# Nanobody designs against a Nephila pilipes integrase catalytic domain-containing protein

Target, the integrase catalytic domain-containing protein from Nephila pilipes (possibly one domain of it): MAVVVALSRNRGNLKGQLTKLLSAITDEETMNIPQLEAMLQLLKKVQEKFEVLKEDYYKSASDEEYLTIEASLSEIDQEIQHLEVRIKTSINKKKLSMFKVINTVQNSEKLNSFDSSRRINPQPIPLPVFTGRLD

Starting nanobody, numbered sequentially rather than by an antibody scheme: QVQLQESGGGLVQPGGSLRLSCTASESISSFGILGWYRQISGKERELVARIFVRRDYTDYSDSVKGRFTITRDNTKNTVYLQMNSLKRGDTAVYYCNAKWLRSGTIYDIWGQGTQVTVSS

Co-folded model of the target and the binder:
């Protein structure tokens, strides 16, 4: 009984950590890649603690106690998986956007270099090289 | 009503093997916990092995670890207990069990048992 109560408190602590992570990424568009990668590492630590919690619960809970909480444990698993996918997808989208910007600058430099034999205005490539500043 | 039907018990020599089967009248993927228990004569019924279905996680009593394996086949609605390196102390009636929660009620059903006798 006391072990099950302690496990329920630890589950509540882990769920609170997930809620804080979800709140922090409610607008992924404002976060840069290093921030998102840091959050993914925090999520992995929460997942590791949750796996330990689940194993301890199996060892100490009666079958009836397990059955009554099983849905809650499954919901936490699903939240972790969904959040992981969401963070990874946002990172990939930002990396793709950086790739497109770099290619656009390179194409502008190539076009300007081709057109430089006719250039009356000494306009260098107007776009700076984007070096991954996403904050 | 959900029913569990056991088979595969019998007489075997020490060191031998048996496979027990338990077929359910409904899909076993709908259950929360599937298990095998045994009652050794003069003792209380005890856990042998169980599957936590949703997590696909198995748990064994210390007395059978490394010798017994619980598995399932969802397409046949069957739970198996592979019993290897059998000892005289494994002689018991073996029971299949299924437990689940539905609409706030815990269901806990048992098969009628199958005798396993390990003797020379």
């Amino acid at each position: 009984m006391a072990v099950v109560v302690a496990l329920s408190r630890n589950r509540g602590n882990l769920k609170g950590q997930l809620t804080k992570l979800l709140s922090a990424i409610t607008d992924e568009e404002t976060m840069n890649i290093p921030q998102l990668e840091a959050m993914l590492q925090l999520l992995k630590k929460v997942q590791e603690k949750f796996e330990v919690l689940k194993e301890d619960y199996y060892k100490s809970a009666s079958d009836e106690e397990y059955l009554t909480i099983e849905a809650s444990l499954s919901e936490i698993d699903q939240e972790i998986q969904h959040l992981e996918v969401r963070i990874k997808t946002s990172i990939n989208k930002k990396k793709l956007s950086m790739f497109k910007v770099i290619n656009t600058v390179q194409n502008s430099e190539k076009l300007n270099s081709f057109d430089s034999s006719r250039r009356i205005n000494p306009q260098p490539i107007p776009l700076p090289v984007f070096t991954g500043r996403l904050d | 009503q959900v029913q569990l039907q056991e088979s595969g018990g019998g007489l075997v020599q020490p060191g031998g093997s048996l496979r027990l089967s338990c077929t359910a009248s409904e899909s076993i993927s709908s259950f929360g916990i599937l298990g095998w228990y045994r009652q050794i004569s003069g003792k209380e019924r005890e856990l042998v092995a169980r599957i936590f279905v949703r997590r696909d996680y198995t748990d064994y009593s210390d007395s059978v670890k490394g010798r017994f394996t619980i598995t399932r086949d969802n397409t046949k609605n069957t739970v198996y207990l592979q019993m290897n390196s059998l000892k005289r102390g494994d002689t018991a009636v073996y029971y299949c069990n299924a437990k689940w929660l539905r609409s706030g009620t815990i269901y806990d059903i048992w098969g009628q048992g199958t005798q396993v006798t390990v003797s020379s």

Every structure and every effect on binding described here is a computed estimate, and none was measured.

## Design 1: I33V/R55M/K99F

In the starting nanobody, the first template, Ile33 of CDR1 lay against the target's Asp63, Tyr66 and Leu67. Arg55 of CDR2 formed a salt bridge with target Asp77 and a hydrogen bond with Tyr58, while pressing against the like-charged Lys54. Lys99 of CDR3 paired with target Asp63.

Predicted affinity was lower, and the variant could not be placed reliably on the target. Removing both salt bridges while shortening Ile33 may have cost too much, but the effects could not be separated.

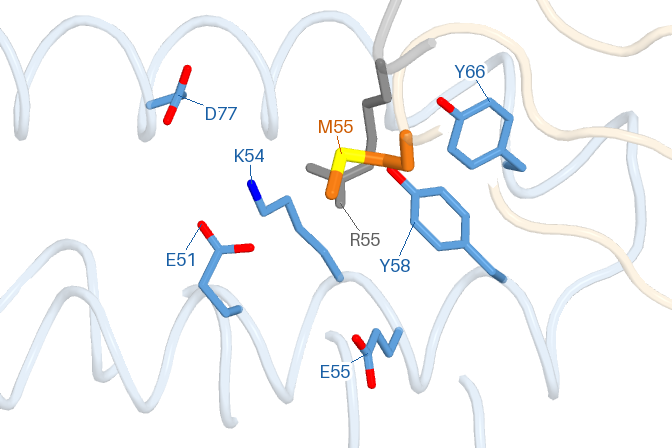
R55M near target Lys54, Tyr58 and Asp77, with the old side chain gray, the new one orange and the target's residues blue. Dashes in these pictures mark polar contacts in a single prediction; a bond that most other predictions lack is treated as absent in the text.

## Design 2: F52V/R55V

Both swaps put valine into CDR2. The binder's Phe52 had rested on target Tyr66, and Arg55 had reached across Lys54, Tyr58 and Asp77.

Computed binding went up, and this design became the template. Val52 still met Tyr66, and Val55 kept only the contact with Tyr58. Elsewhere, the binder's Arg50 gained a hydrogen bond to the backbone of target Tyr58, and its Arg54 gained a salt bridge with Glu70. Smaller side chains may have let the loop settle better, and the repulsion from target Lys54 was gone, though neither swap could be credited alone.

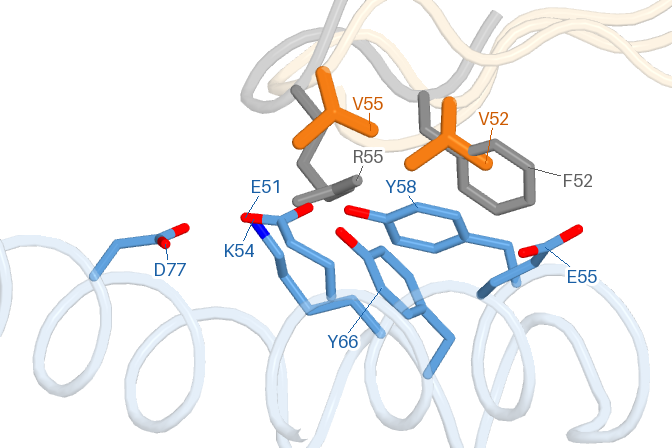
R55V and F52V beside target Lys54, Tyr58, Tyr66 and Asp77.

## Design 3: G32T/R50H/R54T

The binder's Gly32 only grazed target Leu67. Arg50 held Asp63 and the backbone of Tyr58, while Arg54 lay along Glu70 and Ser74, pairing its charge with the glutamate.

Predicted affinity was far lower, with no dependable binding geometry. Histidine and threonine are shorter than arginine and carry little or no charge, so both salt bridges were probably lost. Threonine may also have crowded the space at position 32.

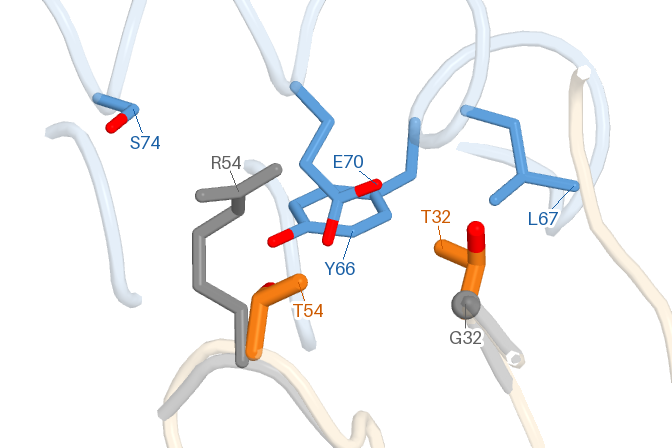
R54T and G32T, overlaid on the template's pose, near target Tyr66, Leu67, Glu70 and Ser74.

## Design 4: L101W/D108H

In CDR3, Leu101 touched target Leu67, and Asp108 sat close to the similarly charged Glu64.

Computed binding was essentially unchanged, so the template stayed. Trp101 covered Thr68 as well as Leu67, and His108 only brushed Glu64. A wider contact and the removal of a repulsion brought no net benefit, perhaps because both lay at the edge of the interface.

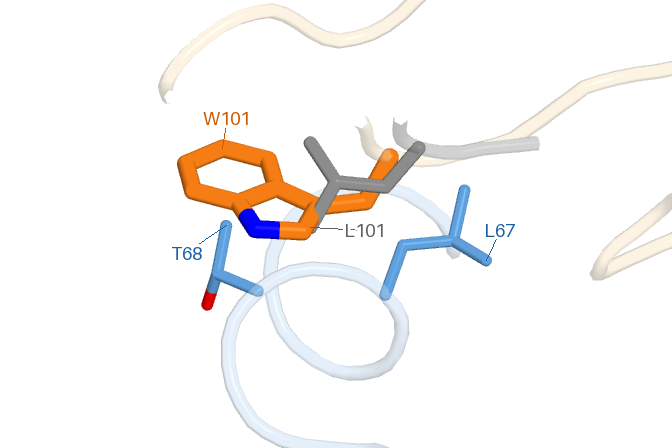
L101W next to target Leu67 and Thr68.

## Design 5: R50F/K99N/I106R

The binder's Arg50 and Lys99 both formed salt bridges with target Asp63, and Ile106 leaned on the neighbouring Glu64.

Computed binding went down sharply, and no trustworthy complex emerged. Neither phenylalanine nor asparagine can balance a carboxylate's charge, so Asp63 would have lost both partners. Any attraction between Arg106 and Glu64 evidently did not compensate.

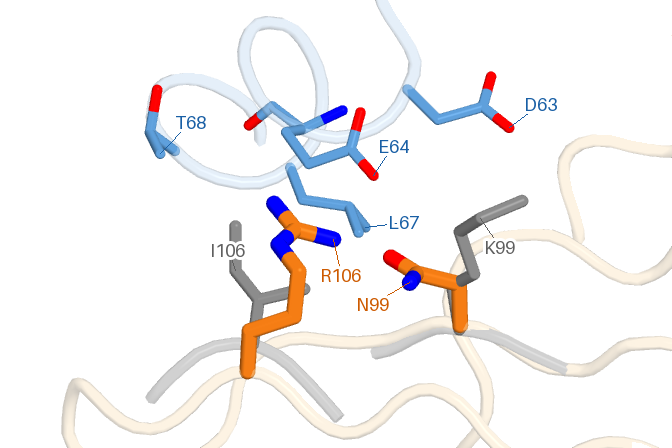
I106R and K99N, overlaid on the template's pose, by target Asp63, Glu64, Leu67 and Thr68.

## Design 6: G32L/Y57R/L101S

This design changed a residue in each CDR. Gly32 had lightly touched target Leu67, Tyr57 had lain against Tyr58, and Leu101 had rested on Leu67.

Predicted affinity was much lower, and the nanobody's position became uncertain. A leucine might not have fitted where glycine sat, and serine offered Leu67 little nonpolar surface, but the result did not single out any swap.

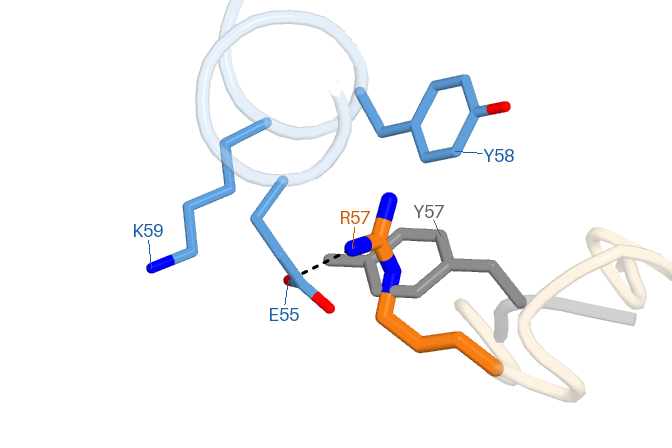
Y57R among target Glu55, Tyr58 and Lys59.

## Design 7: R54L/K99N/I106T

The binder's Arg54 contacted target Glu70 and Ser74, Lys99 paired with Asp63, and Ile106 touched Glu64.

Here too computed binding went down steeply, without a credible placement. The swaps removed positive charges from two separate parts of an acidic surface and shrank the side chain beside Glu64. The loss of Lys99, shared with designs 1 and 5, was one plausible cause.

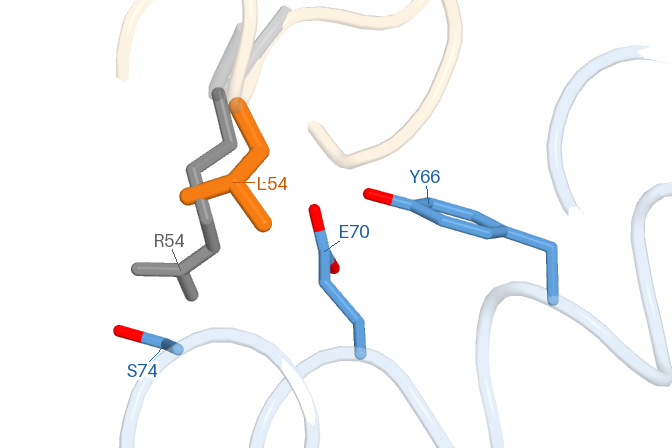
R54L, overlaid on the template's pose, facing target Tyr66, Glu70 and Ser74.

## Design 8: I33K/K99H

In the template, Ile33 nestled against target Asp63 and Leu67, and Lys99 formed its salt bridge with the same aspartate.

The result was a far lower predicted affinity and no well-defined complex. Lysine at position 33 apparently could not replace the charge given up at 99. It would also have put a charged group where a branched hydrocarbon had suited Leu67.

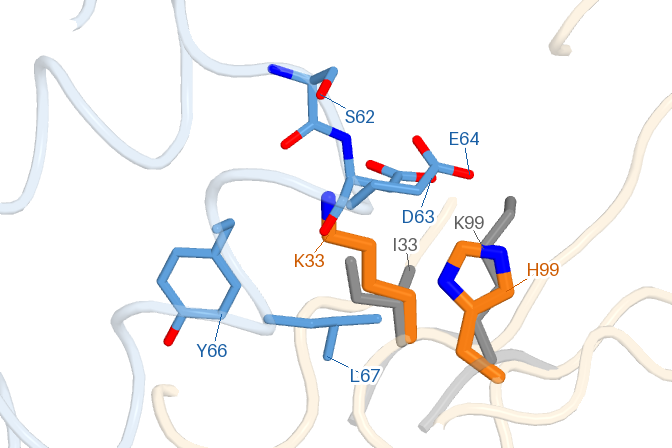
I33K and K99H, overlaid on the template's pose, around target Asp63, Tyr66 and Leu67.

## Design 9: V52G/K99R

The binder's Val52 touched the ring of target Tyr66, while Lys99 lay against Asp63 and balanced its charge.

Computed binding went down a long way, and the docking was unreliable. Arginine preserved the positive charge, so charge alone could not explain this. Glycine may have left a gap over Tyr66 and loosened CDR2, or the broader arginine may have fitted poorly.

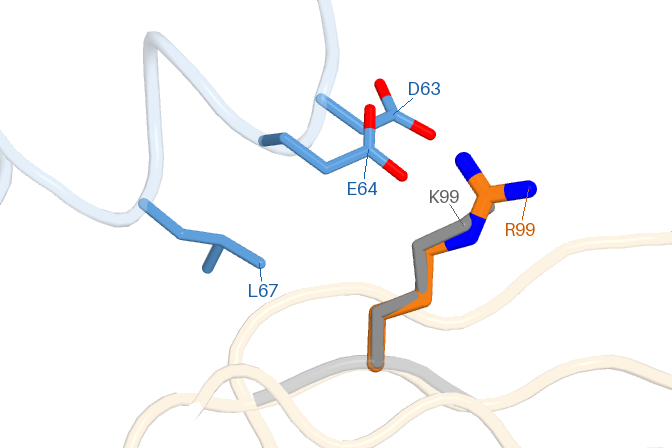
K99R, overlaid on the template's pose, near target Asp63, Glu64 and Leu67.

## Design 10: K99R/W100L/L101A

These swaps were consecutive in CDR3. Lys99 had bound target Asp63, Trp100 had skimmed Leu67, and Leu101 had made firmer contact with that leucine.

Predicted affinity was lower, although the complex remained well enough defined to inspect. Arg99 kept the salt bridge but no longer fitted snugly against Asp63. Leu100 still skimmed Leu67, Ala101 still touched it, and the binder's Ile106 now reached it too. The looser fit at 99 or the loss of bulk in the loop could have been responsible. Because Arg99 kept a defined complex here, V52G became the likelier suspect in design 9.

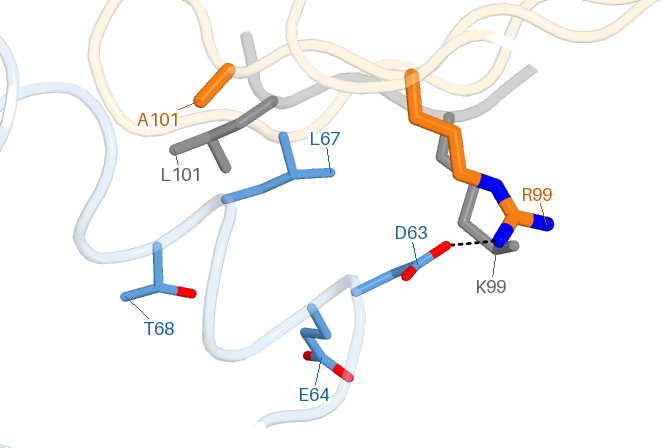
K99R and L101A alongside target Asp63, Glu64, Leu67 and Thr68.

## Design 11: L101K

This single swap put a long, charged side chain where the binder's Leu101 had met target Leu67.

Predicted affinity stayed about level, and the swap was not kept. Lys101 still lay on Leu67, which Ile106 also contacted. Lysine's hydrocarbon stem could presumably stand in for leucine, consistent with the tolerance of tryptophan here in design 4.

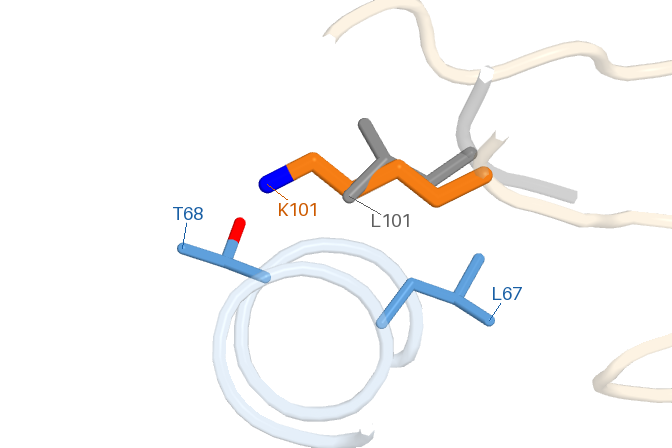
L101K beside target Leu67 and Thr68.

## Design 12: Y57R

The binder's Tyr57, which rested against target Tyr58, was replaced with arginine, this time with no other swap.

Computed binding went up, making this the new template. Arg57 kept the contact with Tyr58 and added a salt bridge with target Glu55. Its length probably let it lie along the ring and still reach the acid. The drop in design 6 therefore most likely came from the accompanying swaps.

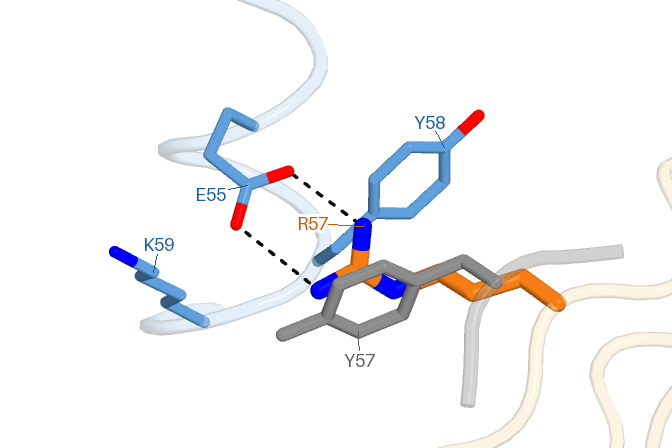
Y57R with target Glu55, Tyr58 and Lys59.

## Design 13: V55I/L101K

The binder's Val55, in contact with target Tyr58, grew by one carbon, and Leu101, on Leu67, became lysine.

Predicted affinity was lower, so the template was retained. Ile55 and Lys101 kept the same partners, while the binder's Ile33 gained contact with Tyr66 and Ile106 with Leu67. These contacts did not explain the decline. Since L101K alone had been neutral on the previous template, the extra bulk at 55 was the more probable cause.

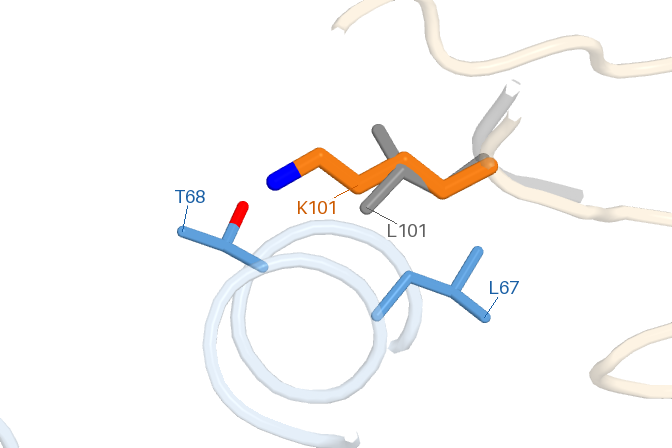
L101K against target Leu67 and Thr68.

## Design 14: R54W/R57Y/L101K

The binder's Arg54 had touched target Ser74 and paired with Glu70. Arg57, now returned to tyrosine, had paired with Glu55 and touched Tyr58, and Leu101 had contacted Leu67.

Predicted affinity was higher despite the loss of both salt bridges, and all three swaps passed into the template. Trp54 spread across the target's Lys54, Glu70, Leu73, Ser74 and Asp77, and Tyr57 lay against Tyr58 and Lys59. Lys101 kept Leu67 and formed a hydrogen bond to the backbone of Thr68. The binder's Val52 also reached Tyr58, and Lys99 and Ile106 reached Leu67.

The broad indole ring, covering Leu73 and the stems of nearby polar side chains, was the likeliest source of the gain. Earlier, L101K had been neutral and arginine had beaten tyrosine at 57. R54W was never tried alone, however.

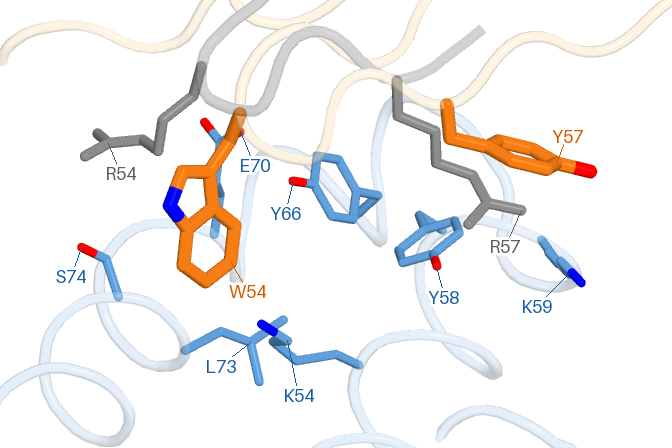
R54W and R57Y among target Lys54, Tyr58, Lys59, Glu70, Leu73 and Ser74.

## Design 15: G32D

The binder's Gly32, which just brushed target Leu67 and Glu70, became aspartate.

Computed binding went down, and the glycine was kept. Asp32 made fuller contact with Leu67 but brought its negative charge close to Glu70, a repulsion that probably outweighed the added contact. The threonine and leucine variants had also done poorly, albeit with other swaps, so glycine's small size or flexibility may have mattered too.

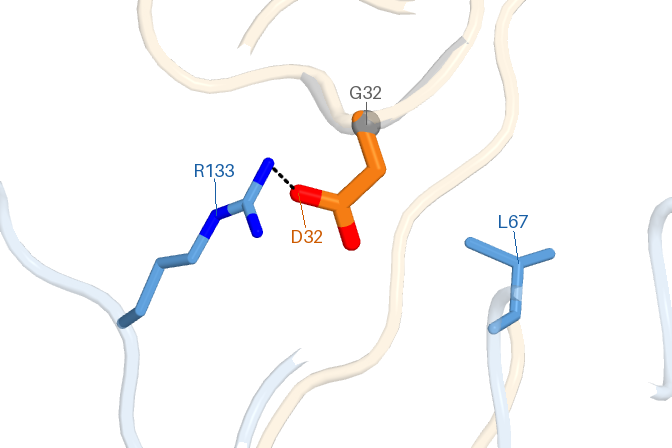
G32D near target Leu67 and Arg133, with the template overlaid on the new pose.

## Design 16: Y57L

Leucine replaced the binder's Tyr57, whose ring had lain against target Tyr58 and Lys59.

Predicted affinity was far lower, and the swap was dropped. Leu57 touched Tyr58 but not Lys59, and the binder's Trp54 lost its contact with Glu70, although Lys101 now leaned on Thr68. Tyrosine and arginine both have a long reach and a flat, polar end. Leucine has neither, and may have let CDR2 shift.

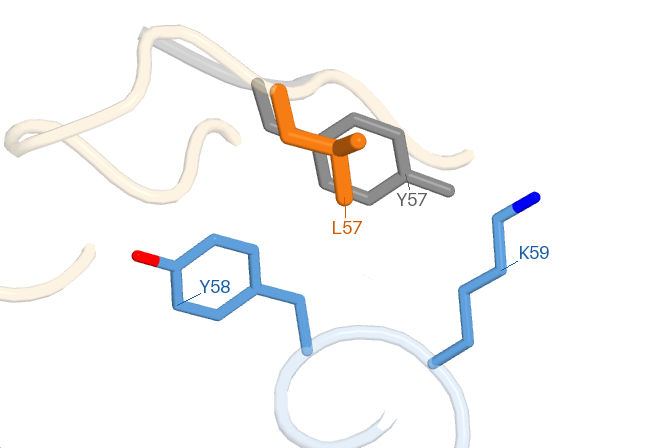
Y57L next to target Tyr58 and Lys59.

## The final nanobody

The best overall was design 14, which differed from the start by F52V/R54W/R55V/L101K. Its predicted affinity was far higher than that of the starting nanobody, though the modelled interface was only moderately certain.

Final sequence: QVQLQESGGGLVQPGGSLRLSCTASESISSFGILGWYRQISGKERELVARIVVWVDYTDYSDSVKGRFTITRDNTKNTVYLQMNSLKRGDTAVYYCNAKWKRSGTIYDIWGQGTQVTVSS

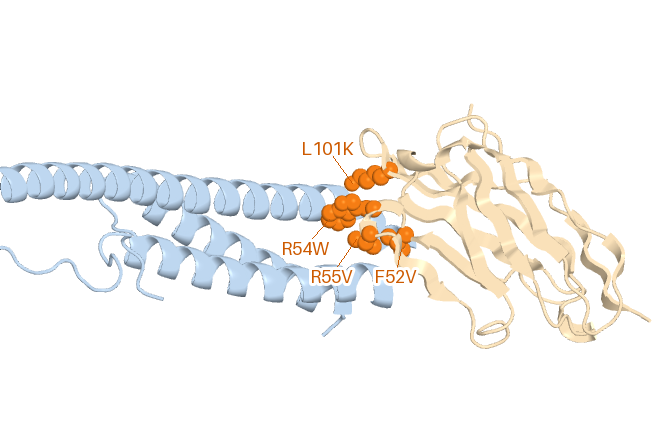
The whole final complex, with the target pale blue, the binder pale orange and the side chains that differ from the start as orange spheres.

## What this target wants from a binder

The predictions favored positive charge at the target's Asp63, supplied by binder Arg50 and Lys99, with nonpolar Ile33 and Ile106 against the nearby Leu67. Every design that replaced Arg50 or Lys99 had lower computed binding, even with arginine at 99, although each carried other swaps.

Along the target's helical surface, the predictions favored compact valines at binder positions 52 and 55, against Tyr66 and Tyr58, and a broad tryptophan at 54, over the patch around Leu73. Position 57 did best with tyrosine or arginine beside target Tyr58. Position 101 was more forgiving, accepting leucine, lysine or tryptophan against Leu67.

The predictions argued most directly against leucine at binder position 57 and against aspartate in place of Gly32, close to target Glu70. More tentatively, they also discouraged removing the side chain at 52 or enlarging Val55.